The target was the cyanophage baseplate Pam3 plug gp18 domain-containing protein from Gammaproteobacteria.

Target sequence: MYKIKLKSMPYQEFHFTIRDCKLRVTLRYNSIGTQWFMDVYDVKKQKVIVQGAALVVGTPILWRSPTEYYFYLTDEEQLGLDPIFMDDLDSRCVLHVGLKSEVLDEAI

Starting nanobody, numbered sequentially along its chain: QVQLQESGGGLVQAGGSLRLSCVASGRISNDYIMVWFRQAPGKERKFVAAILGRVPLYAESVKGRFTISRDNAKNTVHLQMNSLKPEDTAVYYCHSFDVPTEDKYWGKGTQVTVSS

Predicted complex (target, then binder):
Amino acid sequence: MYKIKLKSMPYQEFHFTIRDCKLRVTLRYNSIGTQWFMDVYDVKKQKVIVQGAALVVGTPILWRSPTEYYFYLTDEEQLGLDPIFMDDLDSRCVLHVGLKSEVLDEAI
Amino acid sequence: QVQLQESGGGLVQAGGSLRLSCVASGRISNDYIMVWFRQAPGKERKFVAAILGRVPLYAESVKGRFTISRDNAKNTVHLQMNSLKPEDTAVYYCHSFDVPTEDKYWGKGTQVTVSS
Repeated sequence: MYKIKLKSMPYQEFHFTIRDCKLRVTLRYNSIGTQWFMDVYDVKKQKVIVQGAALVVGTPILWRSPTEYYFYLTDEEQLGLDPIFMDDLDSRCVLHVGLKSEVLDEAI
Repeated sequence: QVQLQESGGGLVQAGGSLRLSCVASGRISNDYIMVWFRQAPGKERKFVAAILGRVPLYAESVKGRFTISRDNAKNTVHLQMNSLKPEDTAVYYCHSFDVPTEDKYWGKGTQVTVSS
């Protein structure tokens, strides 16, 4: 599982590779709704995977998508609180990227 | 250190119901994924159901008959098994994947036997 270091900035974009997928991920803060949103673009396939996925704690993002990967946002203070402030992504909340097979196909 | 304990297995006639429970104890975060697997004698362990936050997932063979649910206050996951068939006979294992640490835990299993 890959841990993504984020910043306290209302718009941020980064690239990474998982399996054979090169992804461009964009995070956007909506100060009116106090919510963070995520866009995911597959660079190699030139395909939008999702636009405007809400960042919520404790529920895998893109799990129902036909991708091999998923995103998971943790609350390092164990409060179960979604990120509502701009700086929540720089400290309390951590974004992870993992493979669905590691959860579903894992033998002991 | 996390310990998982399954309960609720037993012998039931085809068409009957059982409710399995998996209680997690010890040092567990709020960010874990719970999965039910089953293993019939002489066969590979197979995925049955998972709960990811509030999102349930099911193997095709159990979809519509089994329901997974989570009670986070009690660190417990349930598997309601309805319309049971002899092919559901297996040892059912609870498995947890702790997202922050990537730690994995297994329960000891509970036997489910469905007679025709």

Every statement about binding here rests on a prediction, and structures and outcomes alike were computed, not measured.

## Variant 1: S29D

Consider S29D, in CDR1: relative to the starting design, predicted affinity was raised. Aspartate only grazed target Gln78, as serine had, so the benefit may have been indirect. Nearby, the backbone of binder Asn30 gained a hydrogen bond to target Tyr72. Binder Asp31 traded its packing on that tyrosine for a hydrogen bond to the backbone of target Asp75, despite approaching the like charge of target Glu76. This variant became the incumbent, the best design so far.

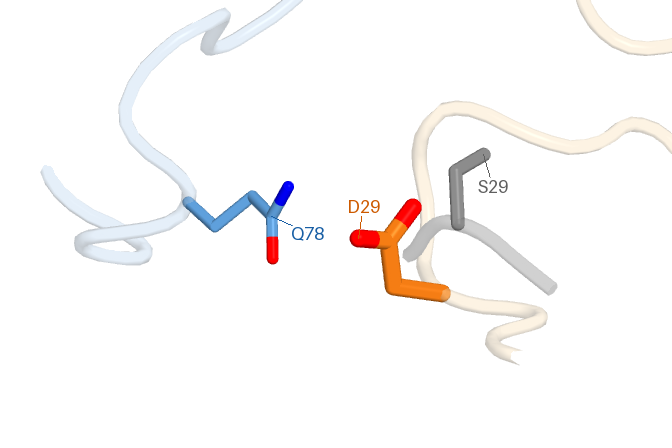
S29D beside target Gln78, with the old side chain in gray, the new one in orange and the target in blue. Throughout, dashed lines are the polar contacts of just the one model drawn; the text follows the consensus of the predictions, so the two can differ.

## Variant 2: R27I and D29E

With R27I and D29E, modelled association deteriorated sharply. Binder Arg27 had rested against target Gln78, whereas isoleucine found no lasting partner. The longer Glu29 reached that glutamine, but the binder's new hydrogen bonds from Asn30 and Asp31 disappeared. Either mutation could have unsettled CDR1.

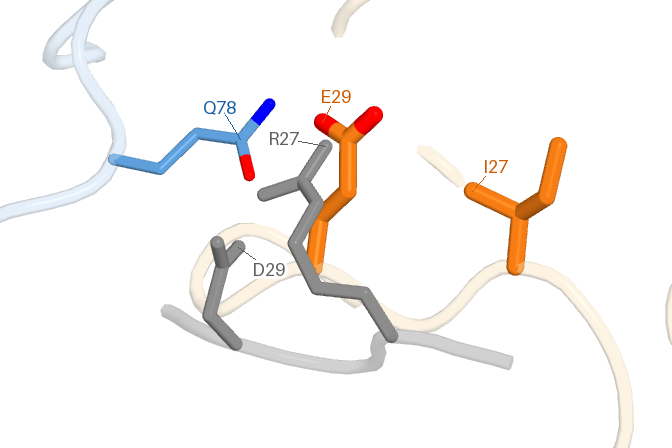
R27I and D29E with target Gln78.

## Variant 3: V99N and P100D

For V99N and P100D, in CDR3, the predicted consequence was much worse binding. In the incumbent, Val99 lay against target Met1, Tyr72, Thr74 and His96, and Pro100 against target Thr74 and Glu76. The variant could not be placed reliably on the target. Burying an amide in a partly nonpolar patch, or bringing an acid near Glu76, may have been responsible.

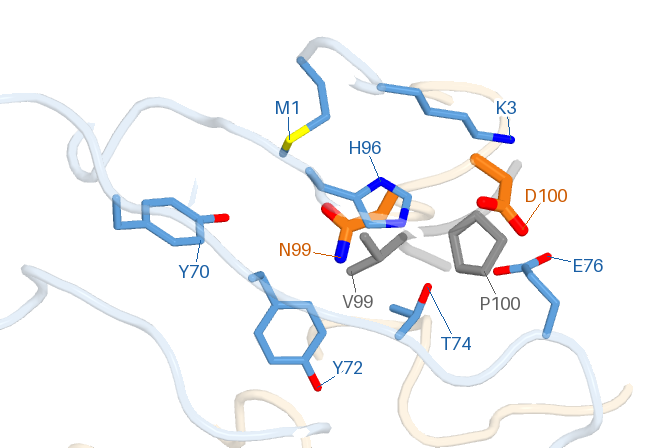
V99N and P100D with target Met1, Tyr72, Thr74, Glu76 and His96.

## Variant 4: N30S

The N30S variant was predicted to engage the target less strongly than the incumbent did. This CDR1 position bonded to target Tyr72 through its backbone, and serine preserved that bond. Elsewhere, binder Pro100 lost its packing on target Glu76 while binder Lys104 settled against target Glu106. These distant shifts did not clearly explain the decline.

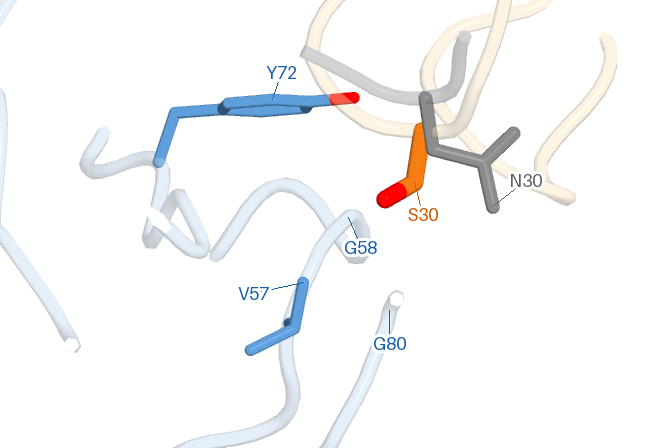
N30S with target Val57, Gly58, Tyr72 and Gly80.

## Variant 5: V99S and P100N

In predicted binding, the variant carrying V99S and P100N was severely impaired, and no credible complex emerged. Both replacements were uncharged, so repulsion from target Glu76 could not account for both failures at this pair. The likelier common cause was the loss of nonpolar packing around target Tyr72 and Thr74.

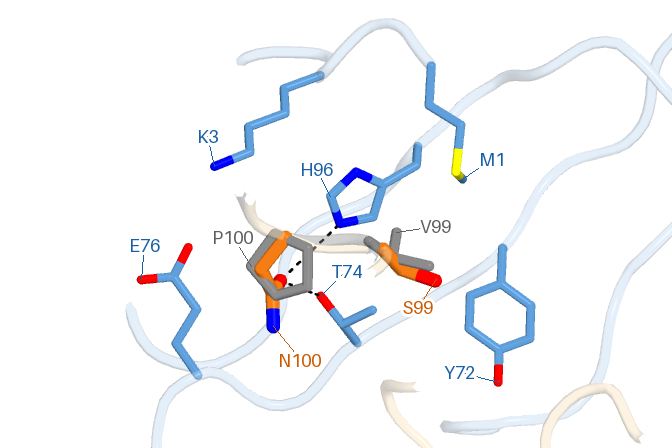
V99S and P100N with target Met1, Lys3, Tyr72, Thr74, Glu76 and His96.

## Variant 6: I33Y and L52V

It seemed from the prediction that the variant with I33Y and L52V bound far less strongly than the incumbent. Ile33 in CDR1 had contacted target Val103, and Leu52 in CDR2 had nestled against target Pro60, Trp63, Tyr70 and Tyr72. No dependable binding mode remained. Enlarging one side chain while shortening the other probably spoiled a hydrophobic fit, though their effects were not separated.

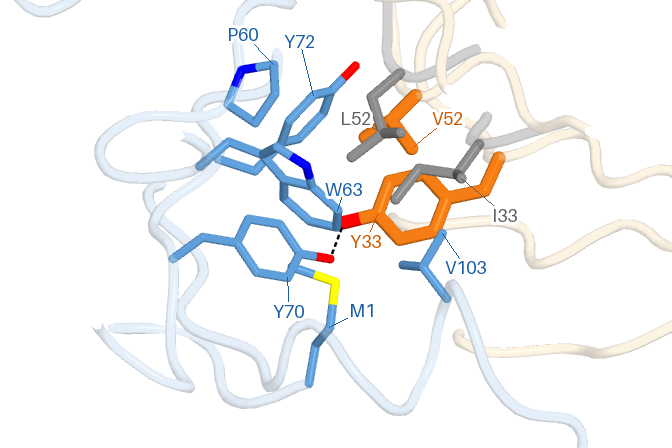
I33Y and L52V with target Pro60, Trp63, Tyr70, Tyr72 and Val103.

## Variant 7: D98Y and K104R

Consider D98Y with K104R, both in CDR3: computed affinity rose above the incumbent's. Binder Asp98 had lacked a stable contact, and tyrosine brushed target Gln78. Binder Lys104 had grazed target Glu106, whereas arginine, with its longer reach and extra donors, hydrogen-bonded to the backbone of target Glu102 in a helix. Either mutation may have helped, and both joined S29D in the new incumbent.

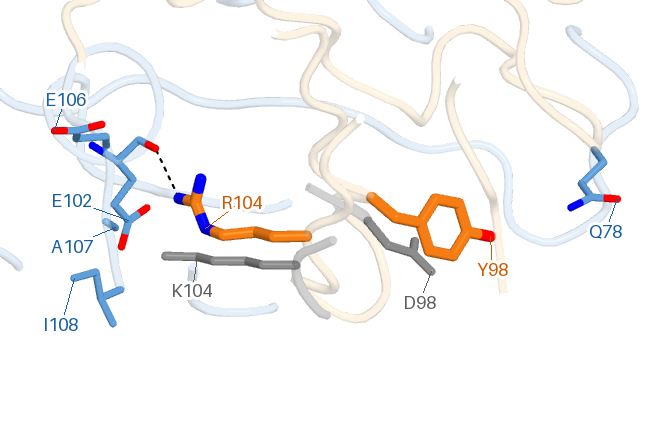
D98Y and K104R with target Gln78, Glu102 and Glu106.

## Variant 8: P100V

With P100V, modelled association seemed to hold. Valine covered target Thr74 and Glu76 as proline had. A backbone hydrogen bond to target Lys3 was lost, while binder Arg27 gained packing on target Gln78. Another small nonpolar residue could apparently stand in for the ring, but the mutation was not kept.

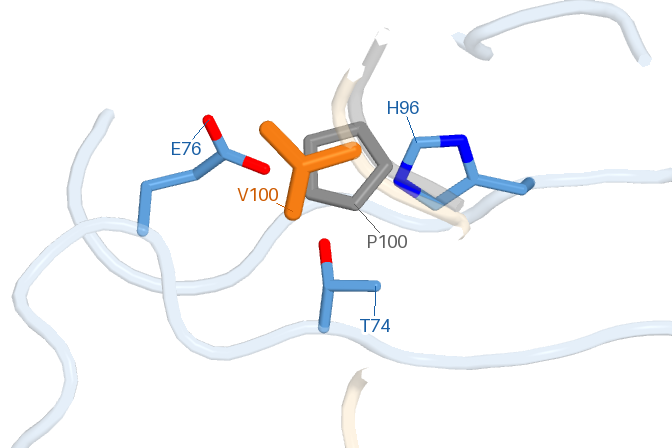
P100V with target Thr74, Glu76 and His96.

## Variant 9: D29T

For D29T, the computed result was that binding held. Threonine leaned more fully on target Gln78 than aspartate had, and binder Trp106, in the framework, picked up target Ile108. A negative charge at position 29 thus appeared dispensable in this background. The incumbent kept Asp29.

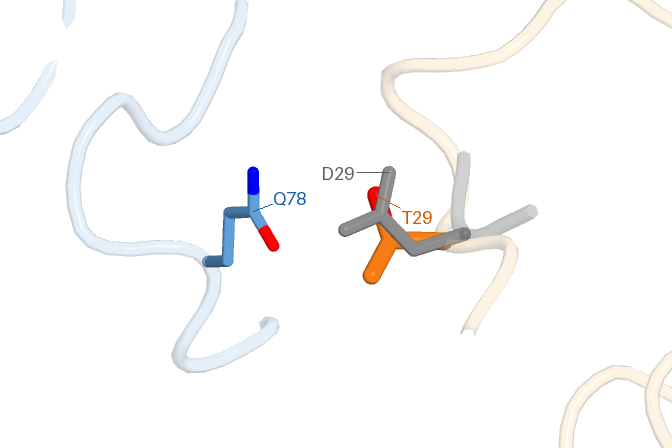
D29T beside target Gln78.

## Variant 10: D31N and R104K

The variant with D31N and R104K was expected to engage the target about as strongly as the incumbent, and was not adopted. Binder Asn31 retained aspartate's packing on target Thr74 and its bond to the backbone of target Asp75. Binder Lys104 gave up arginine's bond to target Glu102 and only skimmed target Ala107. That cast doubt on the arginine bond as the sole source of the earlier gain.

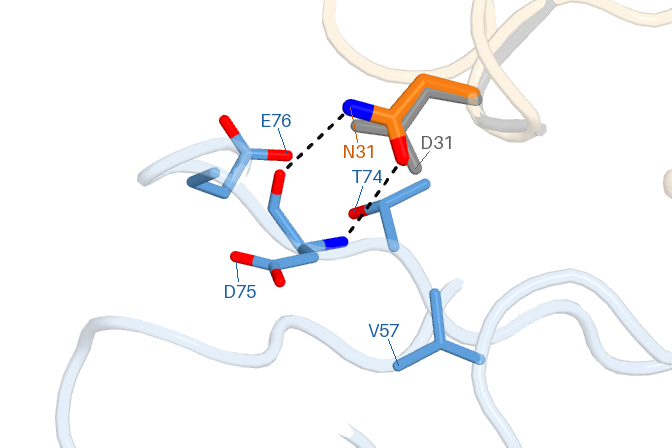
D31N with target Val57, Thr74, Asp75 and Glu76.

## Variant 11: V35E and L57I

Binding-wise, the variant with V35E and L57I was predicted to be impaired, and it sat differently on the target. Binder Val35 had lightly touched target Val103, whereas glutamate hydrogen-bonded to target Tyr72. Position 57 in CDR2 left target Trp63 for Met1, Tyr72 and His96, the patch CDR3 had occupied. A charge introduced near a nonpolar surface may have prompted the move, but neither mutation was tested alone.

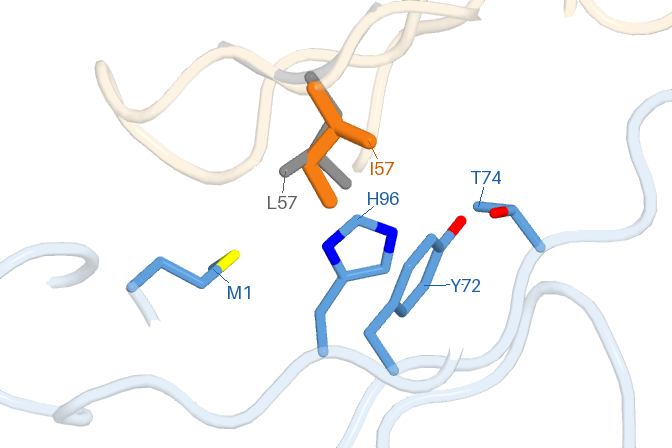
L57I with target Met1, Tyr72, Thr74 and His96, the old binder laid onto the new pose.

## Variant 12: D31L and L52R

It appeared from the model that the variant with D31L and L52R bound far more weakly than the incumbent, with no trustworthy placement. Leucine could not supply binder Asp31's side-chain bond to the backbone of target Asp75. Arginine put a charge where binder Leu52 had met target Pro60, Trp63 and Tyr72. Both were plausible liabilities.

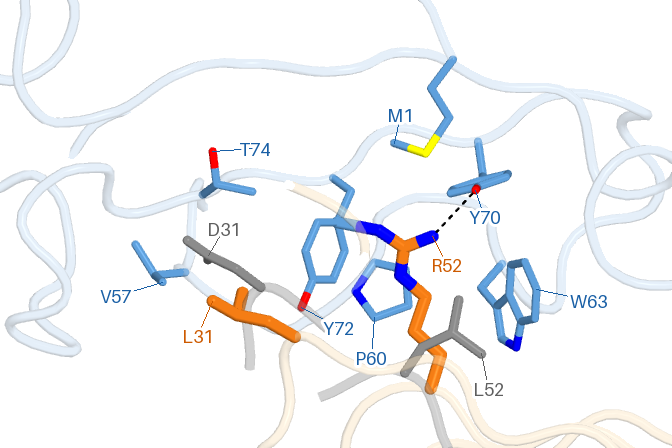
D31L and L52R with target Pro60, Trp63, Tyr72 and Thr74.

## Variant 13: L52Y and R104Y

Consider L52Y with R104Y: predicted affinity fell far below the incumbent's, and the complex became uncertain. Tyrosine may have been too bulky for binder Leu52's seat by target Trp63, or unsuited to replacing binder Arg104 beside target Glu102. Losing the arginine bond had been tolerated before, which pointed tentatively to position 52.

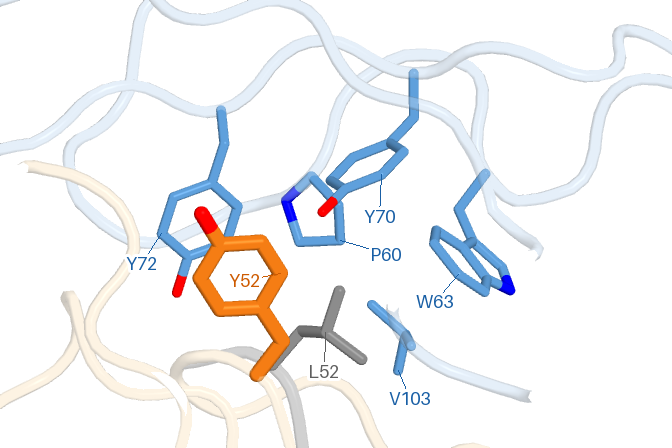
L52Y with target Pro60, Trp63, Tyr70 and Tyr72, the variant laid onto the earlier design's pose.

## Variant 14: D29G and Y98R

With D29G and Y98R, computed association deteriorated greatly. Both positions lost their glancing contact with target Gln78. Farther away, binder Leu52 came off target Tyr72, and binder Pro100 lost its bond to target Lys3 and its packing on target Thr74. Glycine's flexibility or arginine's charge may have disturbed the loops carrying these more substantial contacts.

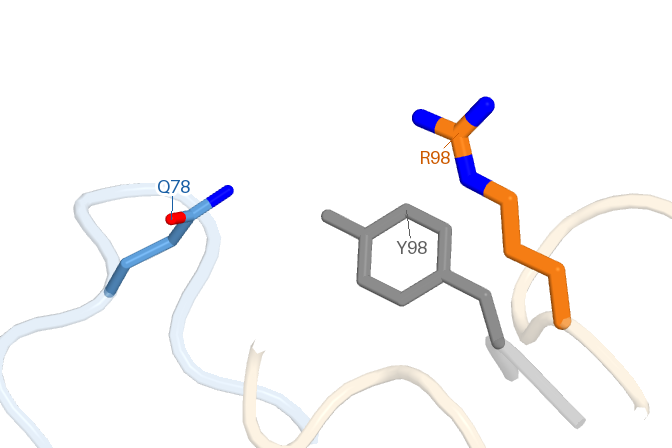
Y98R beside target Gln78.

## Variant 15: E102L

For E102L, in CDR3, the prediction was that binding held. Binder Glu102 had both rested on target Met1 and hydrogen-bonded to its backbone. Leucine kept only the packing, suggesting that the bond mattered little or was offset by nonpolar contact. The incumbent stayed as it was.

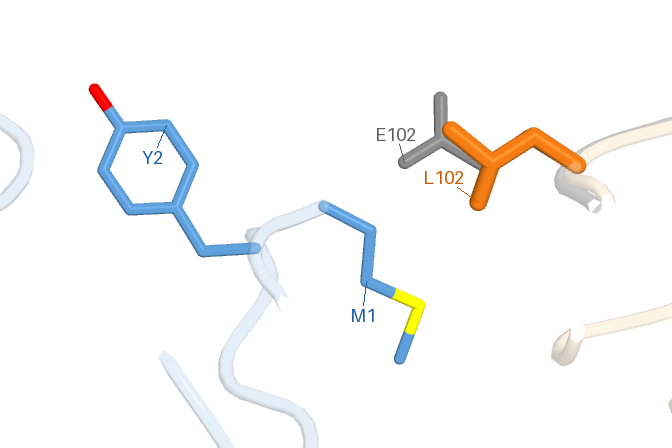
E102L with target Met1 and Tyr2.

## Variant 16: D29P and P100V

The variant with D29P and P100V engaged the target less strongly than the incumbent in the model. Binder Pro29 still grazed target Gln78, but binder Asp31 lost its bond to target Asp75, and Val100 only skimmed target Thr74, Glu76 and His96. Since P100V alone had been neutral, the likely cause was proline constraining CDR1, by itself or in combination with the valine.

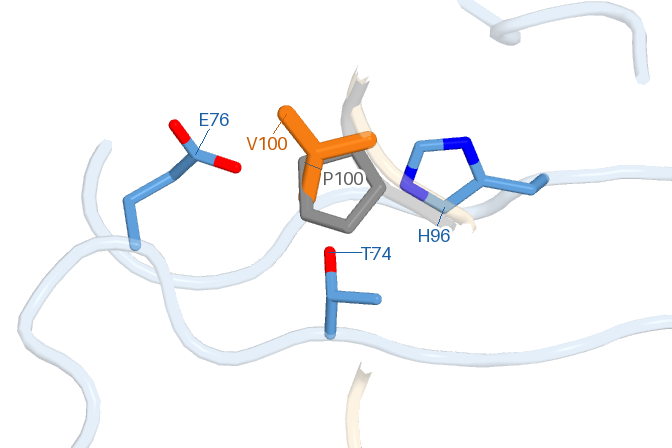
P100V with target Thr74, Glu76 and His96.

## Variant 17: V99I and E102V

In predicted binding, the variant with V99I and E102V was improved. Binder Ile99 kept valine's packing on target Met1, Tyr72 and His96, though not Thr74. Binder Val102 lost glutamate's bond and merely brushed target Met1. Binder Asp31 left target Thr74 and Asp75 to lie against target Tyr72, bonding to it through backbone and side chain, while binder Gly53 lost its backbone bond to that tyrosine. Fuller packing by isoleucine or the rearrangement around Tyr72 could explain the gain, but neither mutation was isolated. Both were kept.

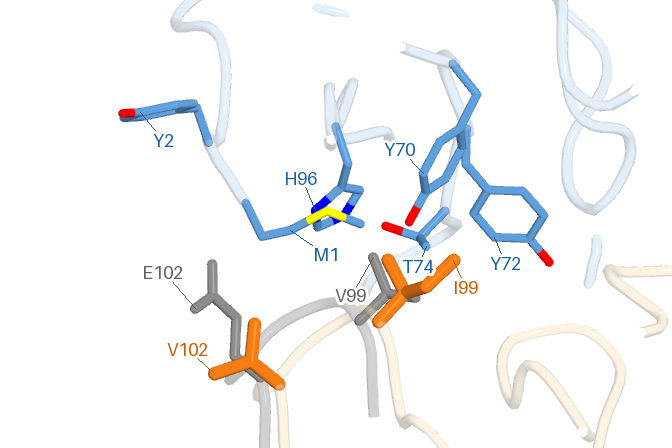
V99I and E102V with target Met1, Tyr72, Thr74 and His96.

## The resulting design

The best design was variant 17, carrying S29D, D98Y, V99I, E102V and K104R. It was predicted to bind far better than the starting nanobody, through a confidently modelled interface.

Final sequence: QVQLQESGGGLVQAGGSLRLSCVASGRIDNDYIMVWFRQAPGKERKFVAAILGRVPLYAESVKGRFTISRDNAKNTVHLQMNSLKPEDTAVYYCHSFYIPTVDRYWGKGTQVTVSS

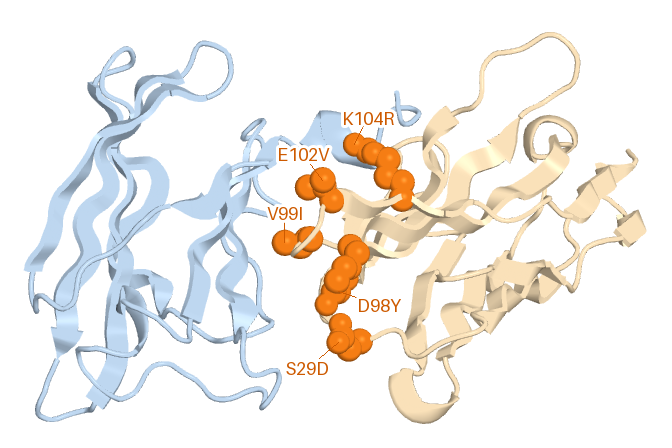
The whole final complex, with the target in pale blue, the binder in pale orange and the side chains that differ from the start as orange spheres.

## What this target wants

The predictions favored aliphatic side chains against the target's aromatic surface. Binder Leu52 met target Pro60, Trp63, Tyr70 and Tyr72, with binder Val55 and Leu57 covering target Trp63 and Arg64. Valine or isoleucine at binder position 99 suited target Met1, Tyr72 and His96, and proline or valine served at 100. Binder Ile33, Phe37, Phe47 and Phe97 covered the target helix at Val103 and Leu104, although the phenylalanines were never varied.

Around that core, the favored design hydrogen-bonded to target Tyr72 through binder Asn30 and Asp31, and paired Tyr98 with Arg104 in CDR3. The binder tolerated threonine at 29, leucine at 102, and asparagine at 31 together with lysine at 104.

The predictions disfavored polar pairs at binder positions 99 and 100, and serine at 30. Every replacement of Leu52 also fared badly, though always alongside another mutation. The same caveat applied to glycine, proline or glutamate at 29, and to glutamate at 35. Overall, the models favored keeping the hydrophobic core, adjusting its fit in small steps and preserving CDR1's hydrogen bonding.